The target is a barstar (barnase inhibitor) domain-containing protein from Streptomyces.

Target sequence: MTDIVIDLDGVTDKAGLMDRFAEGLRLPDWFGRNWDALTDVLRDQEERRIVVRDWRPYAKARPDEWEIALEIFEEARVPVLLAL

Starting antibody Fv, with each chain numbered sequentially: VH: EVQLVQSGAEVKKPGSSVKVSCKASGGTFSKSTISWVRQAPGQGLEWMGVILILWDLKNYAQKFQGRVTITADESTSTAYMELSSLRSEDTAVYYCARELGVFFSGSSPIYWGQGTLVTVSS VL: NFMLTQPHSVSESPGKTVTISCTRSSGSIEDDFVQWYQQRPGSAPTTVIYDDDKRASGVPDRFSGSIDSSSNSASLTISGLKTEDEADYYCQSVDVFNLAFVFGGGTKLTVL

All structures and effects on binding described here come from computational predictions of the complex, not from measurements.

## Round 1: heavy-chain 55

Heavy-chain W55I, in CDR-H2, is predicted to diminish binding greatly. The tryptophan lies against target V78, P79 and V80 and hydrogen-bonds to the backbone of target A76 and V78. With isoleucine, the antibody cannot be placed reliably on the target. This loop probably needs the broad indole ring and its hydrogen-bond donor, both of which isoleucine lacks. The starting design remains the template, the design on which further substitutions are made.

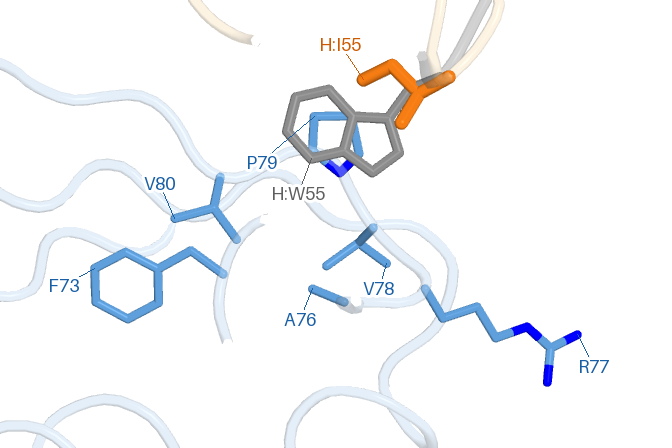
Heavy-chain W55I overlaid on the template complex, with the old side chain in gray, the new in orange, and target F73 and A76 to V80 in blue. The close-ups each come from a single predicted structure, whose polar contacts are dashed; the discussion ignores those that don't recur across predictions.

## Round 2: heavy-chain 102, light-chain 52

Heavy-chain V102F in CDR-H3 and light-chain D52Y in CDR-L2 are together predicted to boost binding. The valine meets only target E74, whereas phenylalanine also reaches target L70, F73 and L82, a hydrophobic patch between helix and strand. Heavy-chain F103 gives up the helix and moves to target L81. The light-chain tyrosine rests against target L84, where aspartate had no lasting contact. Either substitution could help by burying nonpolar surface, and both enter the template.

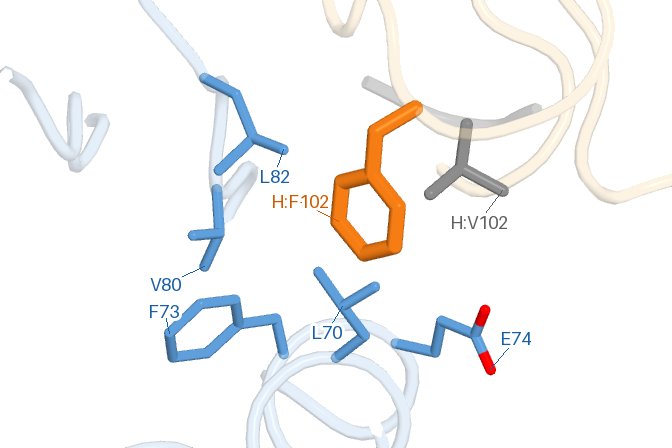
Heavy-chain V102F with target L70, F73, E74, V80 and L82.

## Round 3: heavy-chain 52, 102 and 103

With heavy-chain L52V, F102V and F103P, the antibody is predicted to bind worse. Valine at 102 retains target L70 and L82 but loses F73 and E74. Proline preserves the contact with target L81, while position 52, in CDR-H2, loses its marginal one. Reduced coverage of the helix is a plausible cause, although the substitutions are not separated. The template is unchanged.

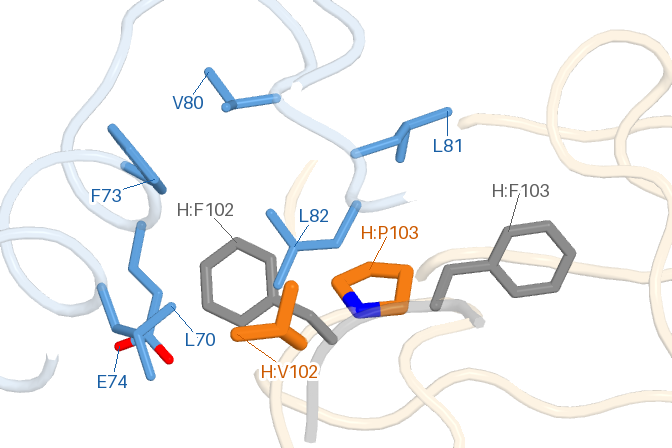
Heavy-chain F102V and F103P with target L70, F73, E74 and V80 to L82.

## Round 4: heavy-chain 31 and 57, light-chain 32

For heavy-chain K31Q and L57D with light-chain D32W, the predicted effect is strongly negative. In the template, heavy-chain K31 in CDR-H1 forms a salt bridge with target E74, heavy-chain L57 leans on target P79, and light-chain D32 grazes target L84. The variant yields no dependable complex and is dropped. Removing a charge pair, placing a carboxylate against proline and adding bulk in CDR-L1 could each contribute.

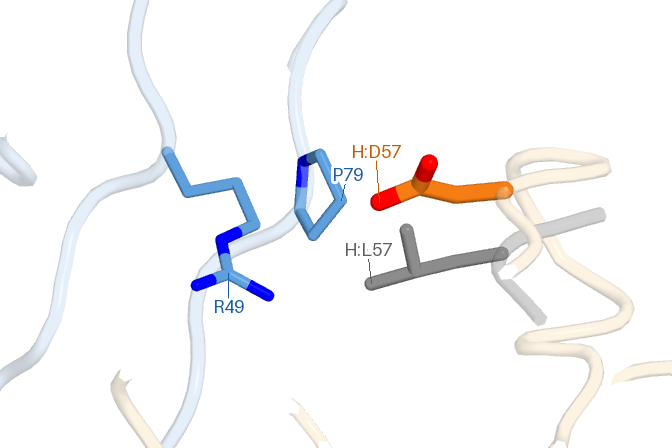
Heavy-chain L57D with target R49 and P79.

## Round 5: heavy-chain 103, light-chain 97

Heavy-chain F103I with light-chain F97I is predicted to leave binding about the same. The heavy-chain side chain shifts from target L81 to L82. In CDR-L3, isoleucine keeps target V51 and the backbone hydrogen bond to target R49, but no longer reaches V5. Elsewhere, the light chain gains contact at target L81 and loses some at A83 and L84. Both positions seem to tolerate a smaller hydrophobic residue, but the template is retained.

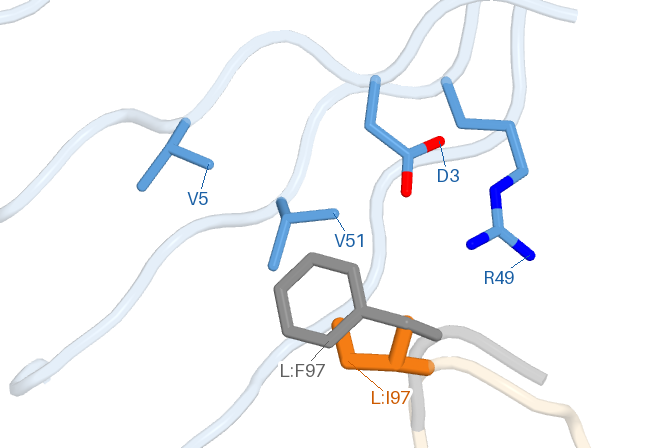
Light-chain F97I with target D3, V5, R49 and V51.

## Round 6: heavy-chain 105, light-chain 97

The combination of heavy-chain S105Y and light-chain F97Q is predicted to diminish binding. Tyrosine extends the CDR-H3 contact from target L82 to include target W55 and L70. Glutamine keeps the backbone bond to target R49 but loses V5 and V51, and heavy-chain W55 loses its hydrogen bond to target V78. These losses may outweigh the added surface, and neither substitution is kept.

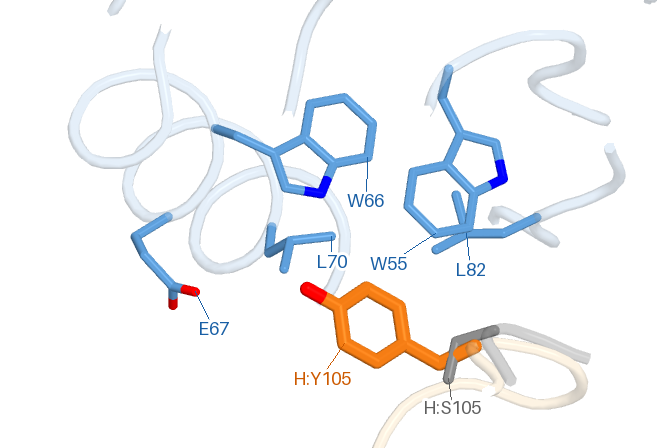
Heavy-chain S105Y with target W55, W66, E67, L70 and L82.

## Round 7: heavy-chain 104, light-chain 32 and 97

A variant carrying heavy-chain F104V and light-chain D32S and F97S is predicted to bind far worse. Like glutamine, serine at 97 holds the backbone bond to target R49 while abandoning V5 and V51, which suggests that those valines favor a nonpolar partner. The other two positions had only glancing contacts, with target L82 and L84, so the size of the drop is not fully explained. The template stands.

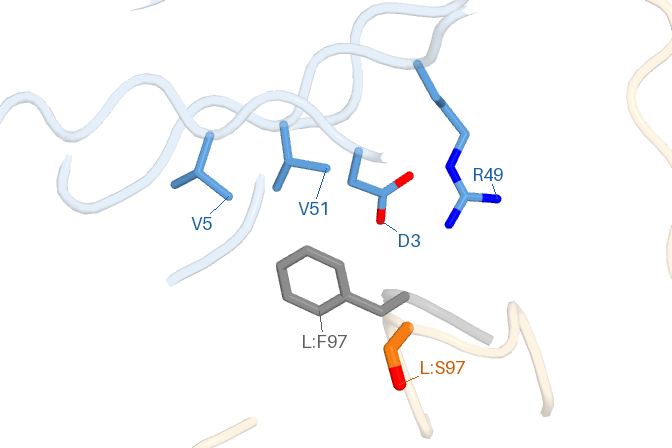
Light-chain F97S with target D3, V5, R49 and V51.

## Round 8: heavy-chain 55

Heavy-chain W55I, now made on the template from round 2, is again predicted to diminish binding sharply. The tryptophan's hydrogen bonds and nonpolar contacts along target A76 to V80 give way to an uncertain placement of the whole antibody. The gains of round 2 apparently cannot replace this anchor, and tryptophan stays.

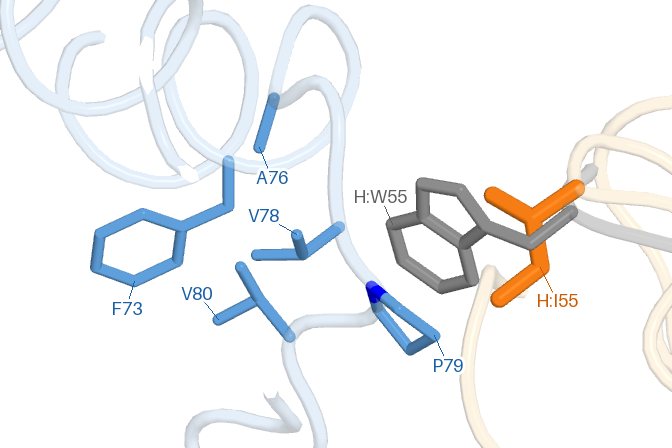
Heavy-chain W55I overlaid on the template complex, with target F73, A76 and V78 to V80.

## Round 9: heavy-chain 55, light-chain 51

Pairing heavy-chain W55F with light-chain D51E has a negative predicted effect. The antibody adopts a different binding arrangement, with phenylalanine against target L70, F73 and L82 instead of the loop. Glutamate in CDR-L2 does not reproduce the aspartate's salt bridge with target R56. Although both changes are conservative, the indole donor, the length of the acidic side chain or both may help set the orientation. Neither is adopted.

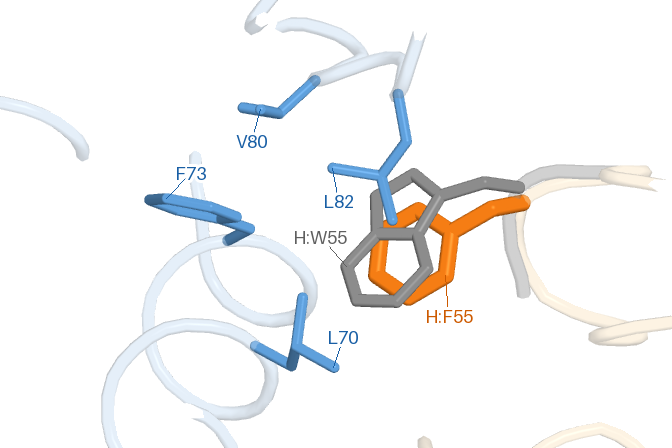
Heavy-chain W55F, with the template overlaid on the variant complex, beside target L70, F73, V80 and L82.

## Round 10: heavy-chain 57, 103 and 106

Heavy-chain L57I, F103V and G106N are predicted to diminish binding severely. The original residues respectively contact target P79, contact L81 and brush R56. No trustworthy arrangement emerges for the variant, so the cause is unclear. Beta-branched side chains or the loss of a flexible glycine might distort the binding loops. The template is left as it is.

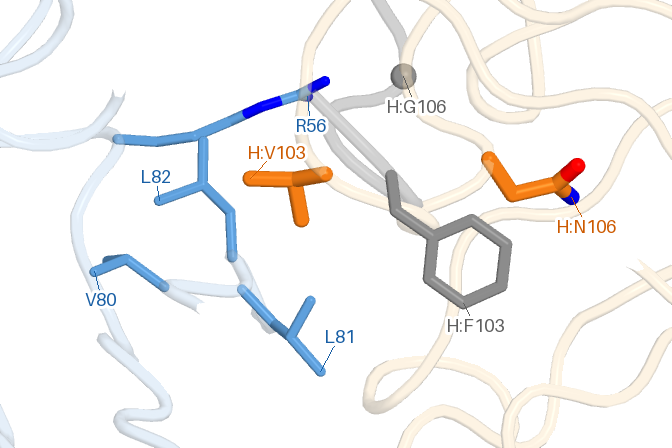
Heavy-chain F103V and G106N overlaid on the template complex, with target R56 and V80 to L82.

## Round 11: heavy-chain 52, 103 and 109

With heavy-chain L52V, F103P and P109E, the design is predicted to bind much worse. Template positions 52 and 103 lie by target L81, while 109 has no persistent contact, and the variant cannot be positioned with confidence. The first two substitutions still allowed a defined complex in round 3, so suspicion falls on P109E, which may alter the shape of CDR-H3. None is carried forward.

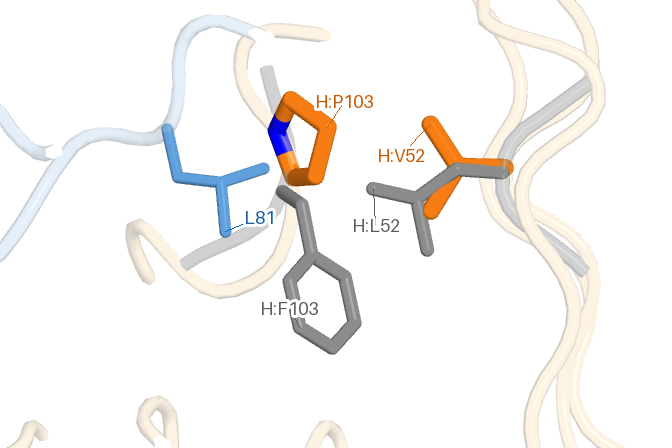
Heavy-chain F103P and L52V overlaid on the template complex, with target L81.

## Round 12: light-chain 33

Light-chain F33V, in CDR-L1, is predicted to boost binding. The template's phenylalanine only skims target L84, whereas valine settles against it. At target L81, light-chain L99 takes over from heavy-chain F103. A compact hydrophobic residue probably lets the light chain sit more snugly along the end of the target chain. This variant becomes the template.

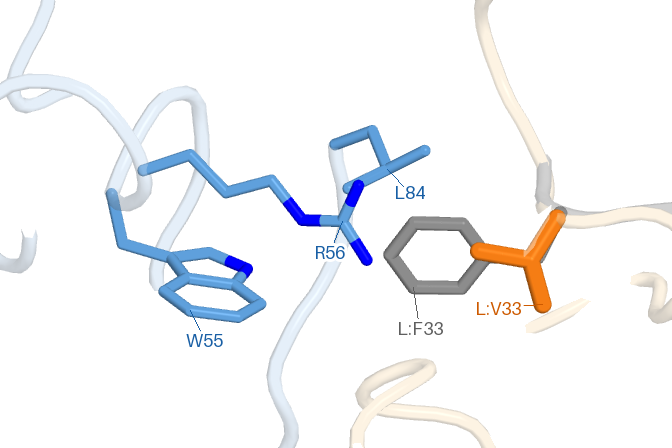
Light-chain F33V with target W55, R56 and L84.

## Round 13: light-chain 30

For light-chain E30G, also in CDR-L1, the predicted effect is roughly neutral. Glutamate and glycine both make only marginal contact with target L84, suggesting that this side chain and its charge contribute little. The template keeps glutamate.

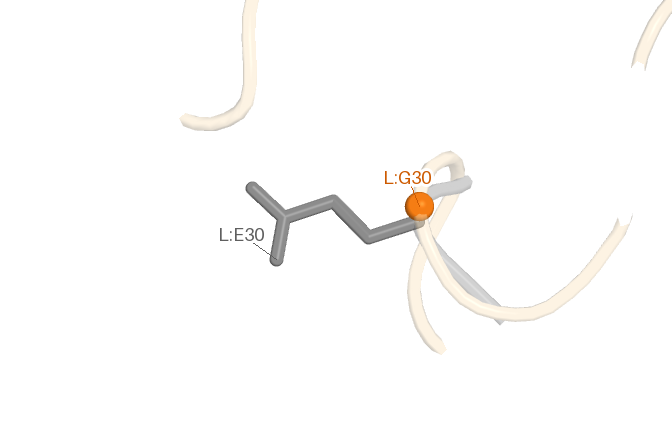
Light-chain E30G, with no target residue near enough to be drawn.

## Round 14: heavy-chain 109, light-chain 30

Heavy-chain P109E together with light-chain E30G is predicted to diminish binding. Neither position changes its own contacts, but heavy-chain F102 cedes target L82 to heavy-chain F103, heavy-chain S105 loses a backbone hydrogen bond to target R56, and light-chain L99 leaves target L81. Since E30G alone was neutral, P109E is the likely cause, perhaps because proline's rigidity organizes CDR-H3. The pair is set aside.

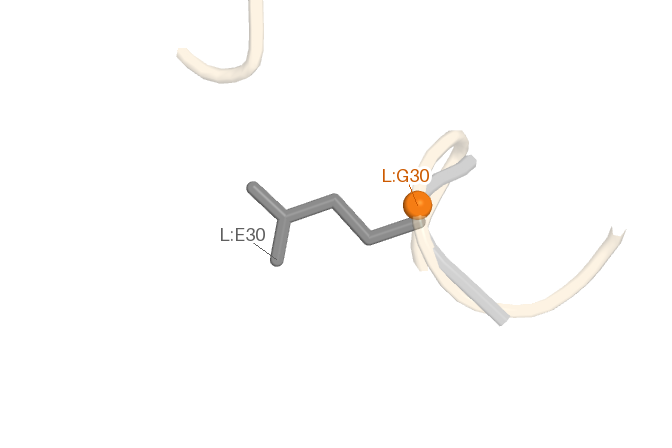
Light-chain E30G, with no target residue within drawing distance.

## Round 15: heavy-chain 52

The heavy-chain L52K variant is predicted to bind worse. Leucine makes light contact with target L81, and lysine finds no stable partner. Heavy-chain F103 regains target L81, but hydrogen bonds to target V78 and R56 disappear, as does the contact of light-chain V33 with target L84. Leucine may support the surrounding loops in a way that neither lysine nor the shorter valine tried earlier can match. It stays in the template.

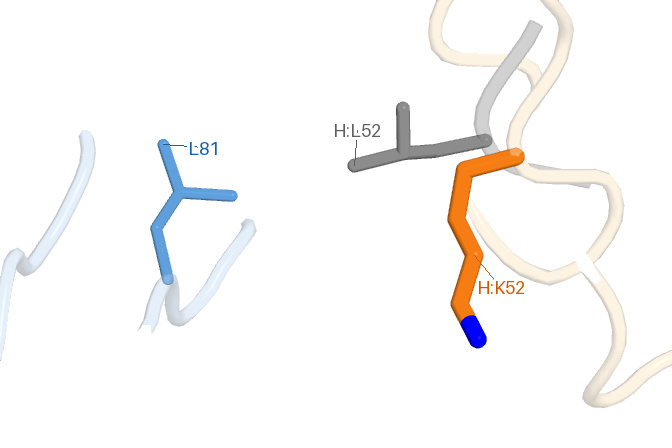
Heavy-chain L52K with target L81.

## Round 16: heavy-chain 103, light-chain 97 and 101

Combining heavy-chain F103P with light-chain F97I and F101W has a positive predicted effect. Proline gives up a faint contact with target L82, isoleucine keeps target R49 and V51 but loses V5, and light-chain 101 in CDR-L3 has no consistent target contact before or after. Heavy-chain S105 also loses its bond to target R56. These contacts do not explain the gain, which might reflect loop rigidity or packing within the antibody. All three substitutions join the template.

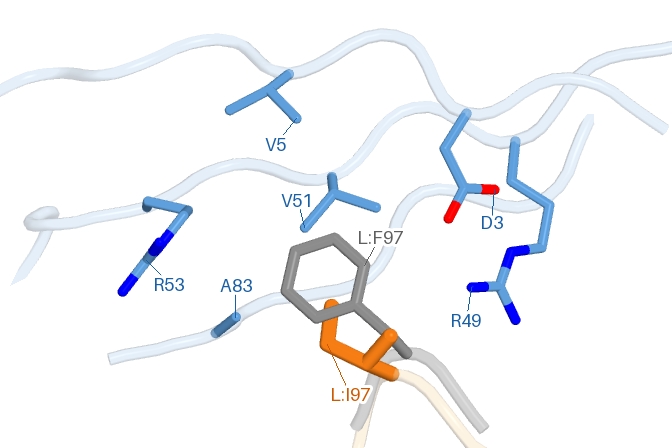
Light-chain F97I with target D3, V5, R49, V51, R53 and A83.

## Round 17: heavy-chain 54 and 57

Heavy-chain L54G and L57T, both in CDR-H2, are predicted to diminish binding. Glycine removes the contact with target E74, and threonine scarcely reaches target P79. The leucines probably supply useful nonpolar surface on either side of heavy-chain W55, although their separate shares are unknown. The template keeps both leucines.

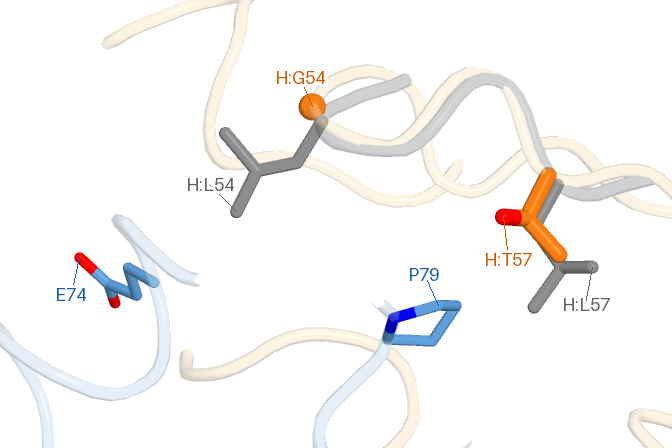
Heavy-chain L57T and L54G with target E74 and P79.

## Round 18: heavy-chain 102, light-chain 96

With heavy-chain F102M and light-chain V96T, the antibody is predicted to bind far worse. Methionine retains target F73, E74, V80 and L82 but misses L70. Threonine in CDR-L3 keeps target L81 but loses A83, and light-chain L99 also withdraws from target L81. Exchanging a rigid ring for a flexible chain and bringing a hydroxyl to a hydrophobic strand could both be costly. Neither substitution is kept.

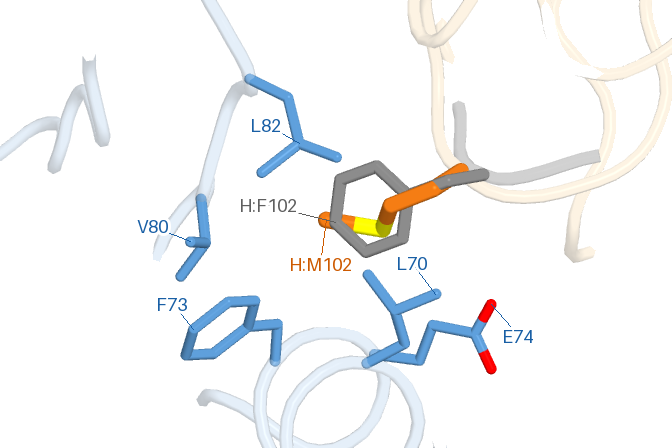
Heavy-chain F102M with target L70, F73, E74, V80 and L82.

## The resulting design and the target's preferences

The best design is the template from round 16, which is predicted to bind far better than the starting antibody, through a confidently modelled interface. It carries heavy-chain V102F and F103P and light-chain F33V, D52Y, F97I and F101W.

Final sequence: VH: EVQLVQSGAEVKKPGSSVKVSCKASGGTFSKSTISWVRQAPGQGLEWMGVILILWDLKNYAQKFQGRVTITADESTSTAYMELSSLRSEDTAVYYCARELGFPFSGSSPIYWGQGTLVTVSS VL: NFMLTQPHSVSESPGKTVTISCTRSSGSIEDDVVQWYQQRPGSAPTTVIYDYDKRASGVPDRFSGSIDSSSNSASLTISGLKTEDEADYYCQSVDVINLAWVFGGGTKLTVL

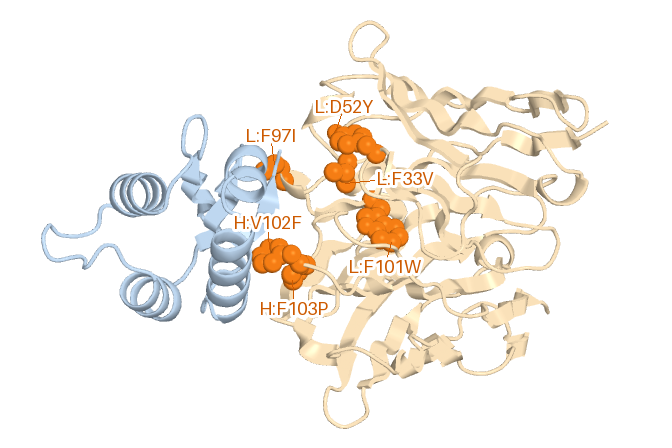
The final complex, with the target in pale blue, the antibody in pale orange and side chains that differ from the start as orange spheres.

The predictions favor a largely hydrophobic interface built around two heavy-chain aromatics. Tryptophan at 55 covers and hydrogen-bonds to the target loop around V78, and phenylalanine at 102 spans target L70, F73, E74, V80 and L82. Heavy-chain leucines at 54 and 57 flank the tryptophan. In the light chain, the favored designs place V96 and L99 along the target strand at L81 to A83, isoleucine or phenylalanine at 97 against target V51, and a compact V33 and aromatic Y52 near target L84. They also retain salt bridges from heavy-chain K31 to target E74 and from light-chain D51 to target R56, although neither was tested alone.

The predictions disfavor replacing heavy-chain W55 or putting charge at heavy-chain L52 or P109, despite the little direct contact those two make. On the evidence of combined substitutions, they also disfavor giving up the ring at heavy-chain 102, shortening the flanking leucines, and placing polar side chains at light-chain 96 or 97.